The target is an Asp/Glu/hydantoin racemase from the Terrabacteria group.

Target sequence: MNQTTRTIGVLHTGAFLTSNFNELFAEILPDYAVANVVDESLIQRTIEAGHLTARTRRRVAQHLFCLEDLGVEALLVTCSSIGPAVDATRPMLEVPALRVDAAMAARAVSIGPRIGVLATLETTLAPTATMIREQATAVGADVTVDERVCEGAYEAVKSGDVERHDLIVSQGLEDLASKVDVVVLSQASMARSAELLESLGNLPPILTSPRLGVEALRDLLTEAP

Starting minibinder: MSEKSRKNIEEAIKILREEPGRPVFVPASDKQPFLLVNQPSTEEEQKESAERSIKVLEEYLKQ

Backbone model:
């Protein structure tokens, strides 16, 4: 890494996420280099356990410390399932660390009181729903959160069957959309599915985390003293 | 993509095929290098993860 280069550190739990975020960073933060770490064991162990374990939180922290030691100006974690590890690690970091879905959660609360959360993994529902409820409490908003899992979609995207993933997500979205003021897609991998459905019209706002998360990171970096 | 970046990606693919659990640094460009890690994992999980990573790297080679 070049000493004169401004760098952001990013932790992913899937290699398939890197191209979307690389494109967003090139568009939104073109003056920054991005140091990425991909560790699929983080999500594998979380799915196996059914929750975020202490050992996985320790491994997330280790990655964030290593990235900080490279001299990054900020950190981004792109997986919702391991997002609470960011909160646990933040007091030990000297640079800001963002969960990719925090800005999306804040935006959802600002749109309306009936919030749908659509996920492909049960392990992302609780962290995402908790973040939305915490954001609502922070601003004094009274919200309801309707949580749904798109069964089979995660296995499809993991195996590279993008079309099946998109179909399953689209069906879950259509079922949920008529019942809420806003839909939140809890996993970054779902963003393309949302784009396909938004072109049809007559849907509530559908929020995804990648662009909002990178924009929040930009806002943070341009506000720094 | 530069010729150097292409060769680096091809080398990363070779390492992942031969040593699936080995952390691999991919210097695809000055701005967006990445480190692939998959530990602690079973030997089978390492192979599966390496295959997914190779697929992503092969997509980069098409660009």

All structures and effects on binding described here come from computer prediction, not from experiment.

## Trial 1

What does Asp30Gln + Glu45Asn do to the starting binder, our first baseline? Its loop residue Asp30 has no steady partner, while Glu45, on its second helix, forms a salt bridge with target Arg45.

Computed binding drops sharply, and no reliable bound arrangement emerges. Losing the charge pair may contribute, but the two replacements cannot be judged separately.

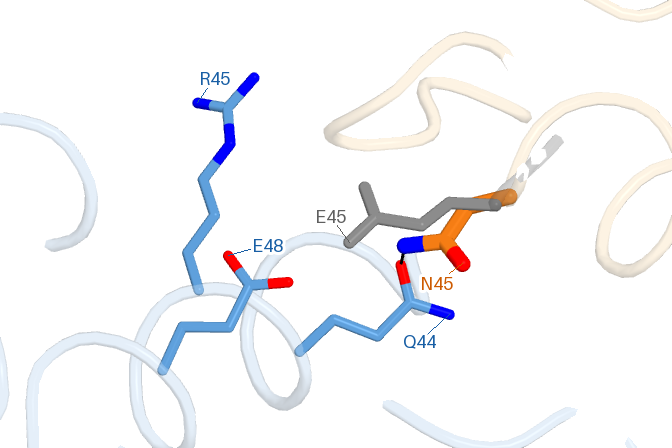
Glu45Asn near target Gln44, Arg45 and Glu48, with the old side chain gray, the new one orange and target residues blue. Here and below, any dashes link polar atoms that lie close in one sampled model; the text follows the consensus of the predictions, so the two can differ.

## Trial 2

Binder Pro40, in a loop, only grazes target Ser41, Arg45 and Arg59. What happens with Pro40Asp?

Predicted binding is about the same, so the baseline stays. Asp40 forms salt bridges with target Arg55 and Arg59, and its backbone hydrogen-bonds to target Arg45. The cost of stripping water from these charges may offset their attraction.

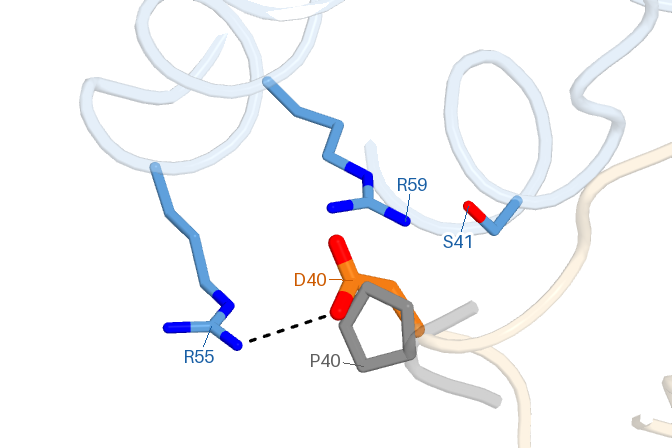
Pro40Asp with target Ser41, Arg55 and Arg59.

## Trial 3

How does an aromatic ring, Pro40Tyr, fare at the same lightly touching position?

The modelled interaction gets much stronger, and this becomes the baseline. Tyr40 lies against target Arg59, and binder Ser41 and Glu45 now reach target Gln44. Those Gln44 contacts also appeared with aspartate, so the ring's packing against arginine is the likelier source of the gain.

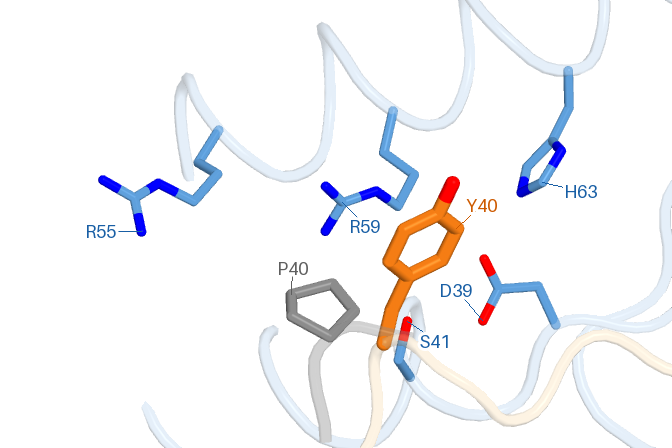
Pro40Tyr with target Asp39, Ser41, Arg55, Arg59 and His63.

## Trial 4

Leu36, on the binder's second strand, rests against target Val38, and binder Glu45 meets target Gln44 and Arg45. What follows from Leu36Thr + Glu45Ser?

The pair is predicted to weaken binding greatly and is dropped. The model finds no dependable placement for the binder, perhaps because a hydrophobic contact and a salt bridge are disturbed together.

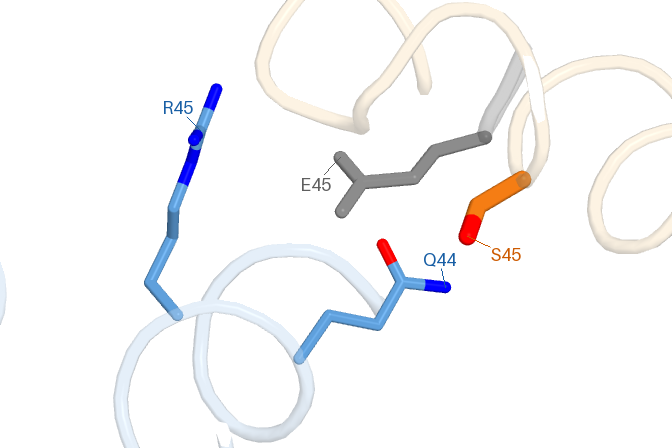
Glu45Ser with target Gln44 and Arg45.

## Trial 5

What about Pro33Ala + Tyr40Gln? Binder Pro33 pairs through its backbone with Asn36 on a target strand, and Tyr40 leans on target Arg59.

Computed binding goes up, and both replacements enter the baseline. Ala33 adds a backbone hydrogen bond to target Val34, plausibly because alanine has the amide hydrogen that proline lacks. Gln40 keeps the Arg59 packing, and its backbone bonds to target Arg45. Either replacement could be responsible.

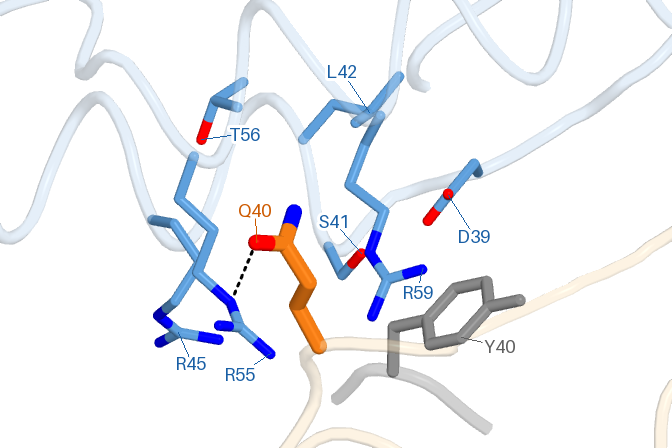
Tyr40Gln with target Asp39, Ser41, Leu42, Arg45, Arg55, Thr56 and Arg59.

## Trial 6

Binder Leu35 pairs with the backbone of target Asn36 and Val38 and touches target Val37. Arg52, on the binder's second helix, bridges to target Glu40 but lies near the positive Lys158. How does Leu35Ser + Arg52Glu compare?

Predicted binding hardly moves, and neither is kept. Ser35 preserves the strand contacts. Glu52 bonds to the backbone of target Phe16 and bridges to Lys158, but sits near Glu40, apparently trading one repulsion for another.

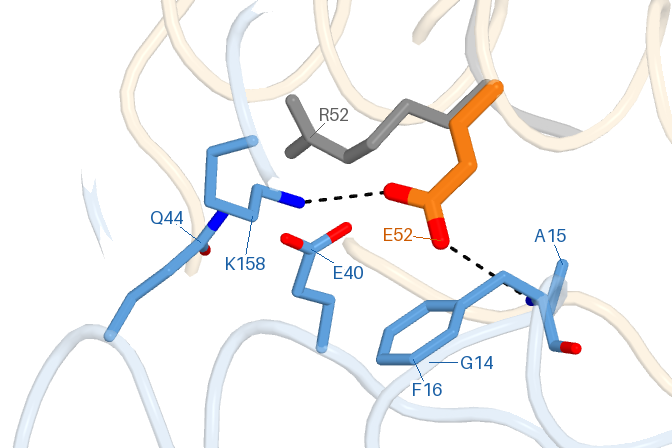
Arg52Glu with target Gly14, Ala15, Phe16, Glu40, Gln44 and Lys158.

## Trial 7

What comes of Val37Ile + Ser41Arg? Binder Val37 pairs with target Val38 and touches Asp39, while binder Ser41 hydrogen-bonds to target Gln44.

The modelled interaction is about as strong as before, so the baseline stands. Ile37 does what valine did. Arg41 gives up the Gln44 bond and bridges to target Glu48, but also approaches target Arg45, so the effects may cancel.

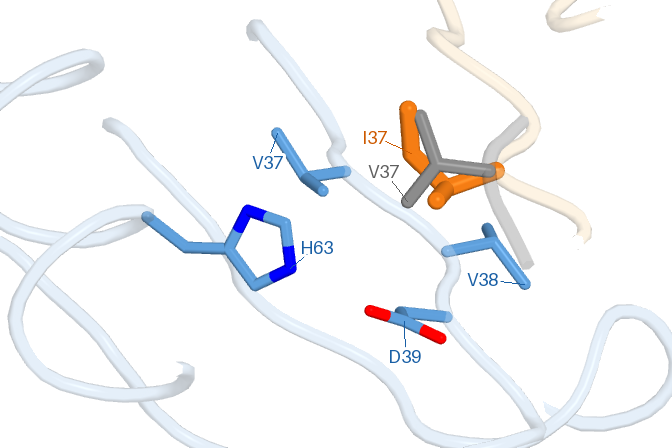
Val37Ile with target Val37, Val38, Asp39 and His63.

## Trial 8

Binder Ala33 bonds through its backbone to target Val34 and Asn36, and Glu45 still meets target Gln44 and Arg45. What does Ala33Phe + Glu45Gly do?

Computed binding stays level, and the pair is set aside. Phe33 retains the backbone bonds, while Gly45 has no steady partner. The salt bridge is thus dispensable here, so its loss alone may not explain trials 1 and 4.

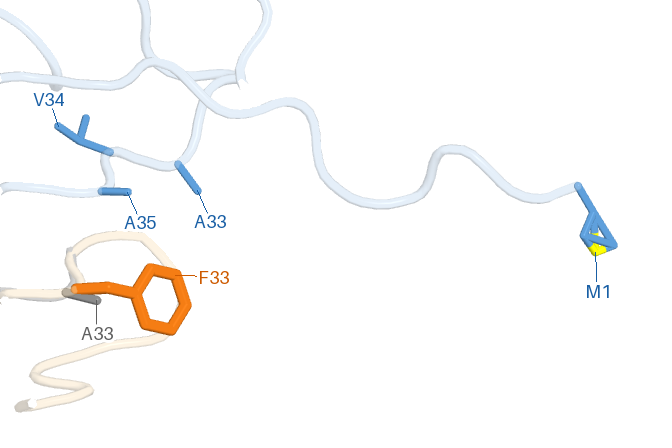
Ala33Phe with target Met1, Ala33, Val34 and Ala35.

## Trial 9

How does the binder respond to Val37Phe + Gln39Val? Its Val37 contacts target Val38 and Asp39, and its loop residue Gln39 just brushes target Arg59.

It is predicted to bind about equally well, and the baseline is unchanged. Phe37 keeps the backbone pairing and rests on target His63 instead of Asp39, while Val39 makes no lasting contact. Position 37 seems tolerant of bulk.

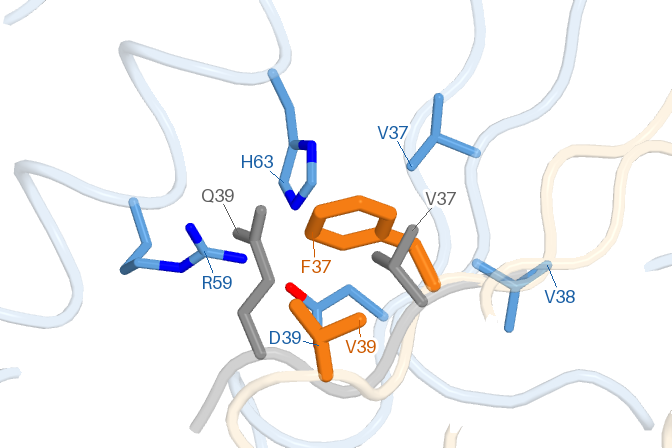
Val37Phe + Gln39Val with target Val37, Val38, Asp39, Arg59 and His63.

## Trial 10

Binder Ser41 hydrogen-bonds to target Gln44. What is the effect of Ser41Pro alone?

Computed binding shows no real change, so serine stays. Pro41 merely skims target Arg45, and binder Glu45 and Ser49 also lose touch with Gln44. These polar contacts appear to add little, or are offset by new packing nearby.

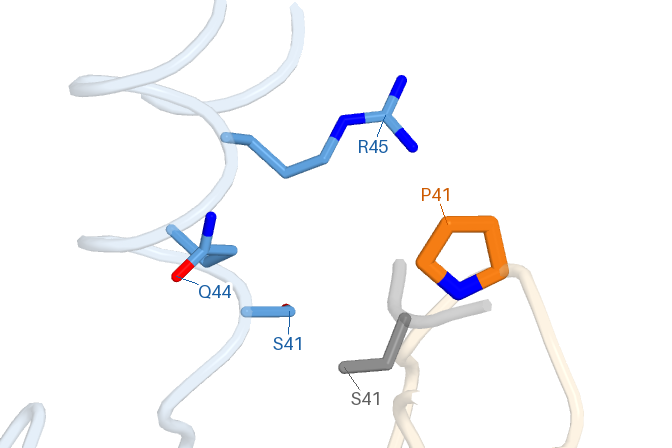
Ser41Pro with target Ser41, Gln44 and Arg45.

## Trial 11

Binder Lys31, just before the strand, bonds to the backbone of target Pro30 and Val34. At the other end, binder Val37 pairs with target Val38. What happens with Lys31Leu + Val37Pro?

The modelled interaction gets far weaker, and both are discarded. Leu31 makes only glancing contacts, Pro37 has no steady partner, and binder Phe34 now pairs with target Asn36, suggesting that the strand has slipped. Proline cannot donate a backbone hydrogen bond, which could explain why isoleucine and phenylalanine fared differently, though Leu31 may contribute.

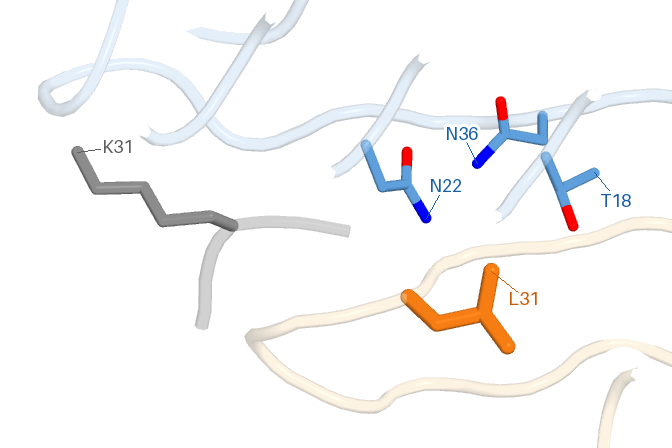
Lys31Leu with target Thr18, Asn22 and Asn36, the old binder laid onto the new pose.

## Trial 12

What does Gln32Asn + Phe34Ala do to the strand? Binder Gln32 hydrogen-bonds to target Asn22 and Asn36 and touches Val34, while Phe34 covers target Thr18 and Asn36.

Computed binding goes down, and the baseline holds. Asn32 retains only packing against Asn22, and Ala34 scarcely reaches Asn36. The shorter side chains probably leave this surface less well covered.

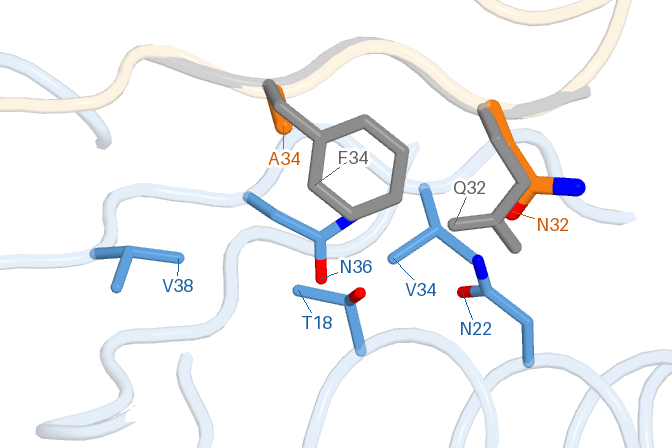
Gln32Asn + Phe34Ala with target Thr18, Asn22, Val34, Asn36 and Val38.

## Trial 13

Binder Lys31 holds the backbone of target Pro30 and Val34, and Tyr60, late in the second helix, hydrogen-bonds to target Thr18 and Asn22. How does Lys31Arg + Tyr60Asn fare?

Predicted binding is essentially unchanged, and neither is adopted. Arg31 keeps lysine's bonds and adds others to the backbone of target Leu29 and Tyr32. Asn60 only brushes target Ser19, so tyrosine's bonds are either minor or compensated for.

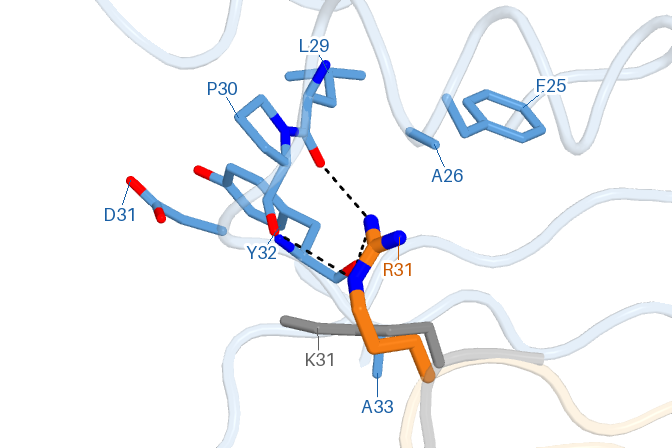
Lys31Arg with target Phe25, Ala26, Leu29, Pro30, Asp31, Tyr32 and Ala33.

## Trial 14

What results from Ala33Pro + Glu45Arg? Binder Ala33 pairs with target Val34 and Asn36, and Glu45 touches target Gln44 and bridges to target Arg45.

This design is predicted to bind much worse and is left behind. Pro33 loses the Val34 bond, and the binder's new arginine bridges to target Glu48 instead. Weaker strand pairing and a charge reversal beside target Arg45 are both plausible causes.

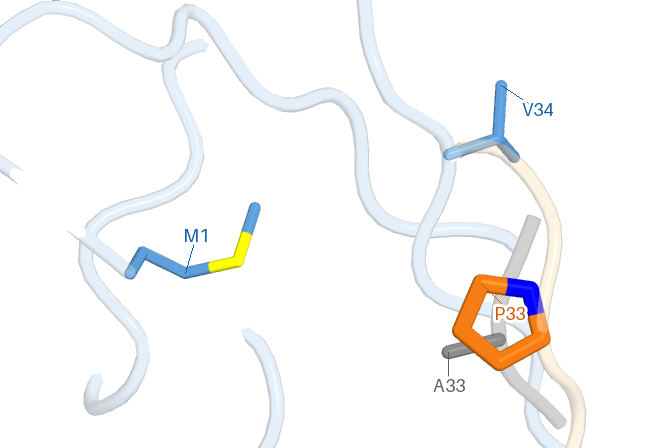
Ala33Pro with target Met1 and Val34.

## Trial 15

Binder Lys31 reaches the backbone of target Pro30, and Arg52 sits between target Glu40 and Lys158. What does Lys31Ala + Arg52Tyr bring?

Computed binding falls steeply, so the baseline remains. Ala31 keeps the backbone pairing with target Val34 but loses Pro30. Tyr52 contacts Lys158 and leaves Glu40. Since Glu52 was tolerated without a Glu40 bridge, losing the lysine side chain or adding the bulky ring may matter more.

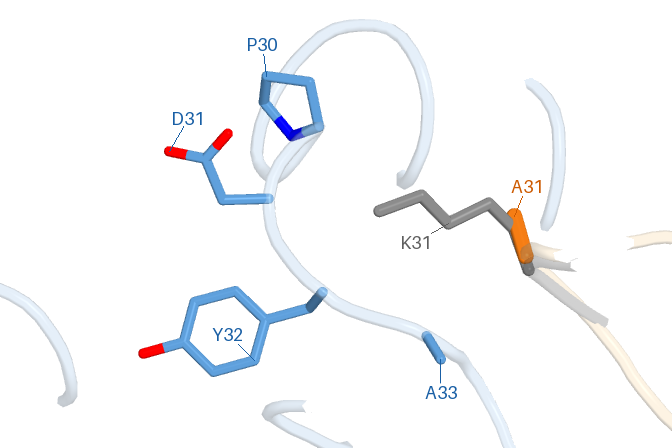
Lys31Ala with target Pro30, Asp31, Tyr32 and Ala33.

## Trial 16

How about Phe34His + Val56Arg? Binder Phe34 lies on target Thr18 and Asn36, and Val56, on the second helix, rests on target Ala15.

The pair is predicted to weaken binding substantially and is not kept. His34 preserves the ring's contacts, but Arg56 moves to target Ser19, and binder Tyr60 loses its bond to Thr18. A long, charged side chain probably suits the small nonpolar Ala15 site poorly, although the more polar histidine may also cost something.

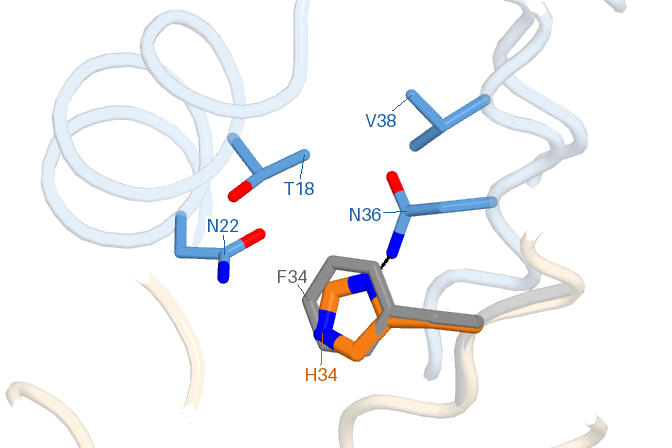
Phe34His with target Thr18, Asn22, Asn36 and Val38.

## Trial 17

Binder Arg52 is drawn to target Glu40 yet lies close to Lys158, and Tyr60 bonds to target Thr18 and Asn22. What does Arg52His + Tyr60Gln do?

The modelled interaction gets stronger, and both replacements are carried forward. His52 packs against Glu40 and hydrogen-bonds to it, binder Glu48 gains a salt bridge with Lys158, and Gln60 only grazes Asn22. A mostly neutral histidine may satisfy Glu40 without repelling Lys158, but neither replacement was tried alone.

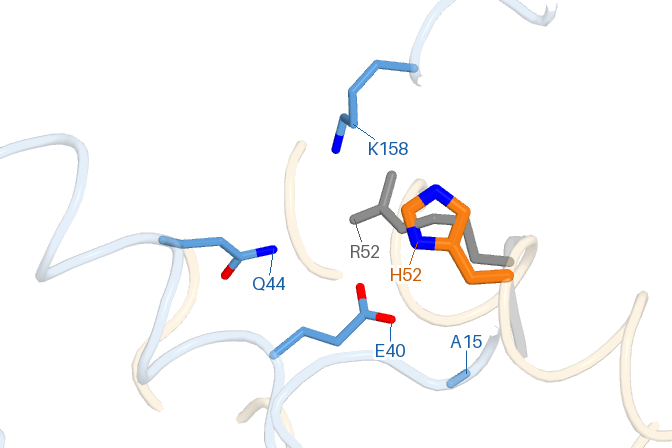
Arg52His with target Ala15, Glu40, Gln44 and Lys158.

## What the predictions favor

The best design overall comes from trial 17. It carries Pro33Ala + Pro40Gln + Arg52His + Tyr60Gln and is predicted to bind far better than the start, with a confidently modelled interface.

Final sequence: MSEKSRKNIEEAIKILREEPGRPVFVPASDKQAFLLVNQQSTEEEQKESAEHSIKVLEEQLKQ

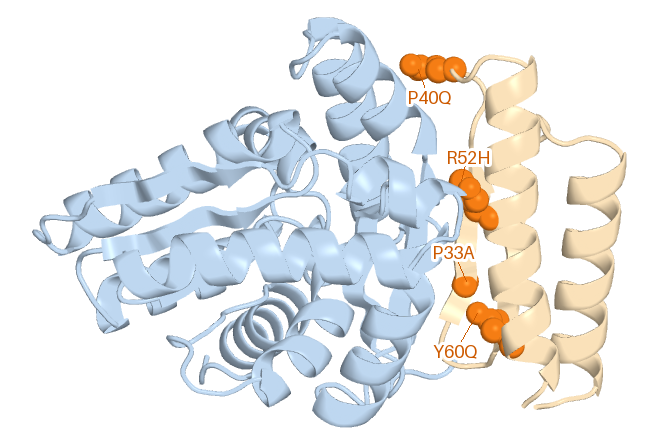
The final complex, with the target pale blue, the binder pale orange and side chains that differ from the start as orange spheres.

The predictions favor unbroken backbone pairing between binder positions 31 to 37 and the target strand from Val34 to Val38, with proline avoided at 33 and 37. Side chains can vary at 33, 35 and 37. The favored neighbors are lysine or arginine at 31 to reach the target's Pro30 loop, glutamine at 32, phenylalanine at 34 over target Thr18, and leucine at 36 against target Val38.

At binder position 40, they favor tyrosine or glutamine packed against target Arg59, whereas aspartate's salt bridges bring no predicted gain. On the helix, they favor histidine at 52 beside target Glu40, Glu48 facing target Lys158, and a small hydrophobic residue rather than arginine at 56. Glutamate is the safest choice at 45, though glycine is tolerated, while 41 and 60 appear permissive. Most of these preferences rest on paired replacements and remain inferences.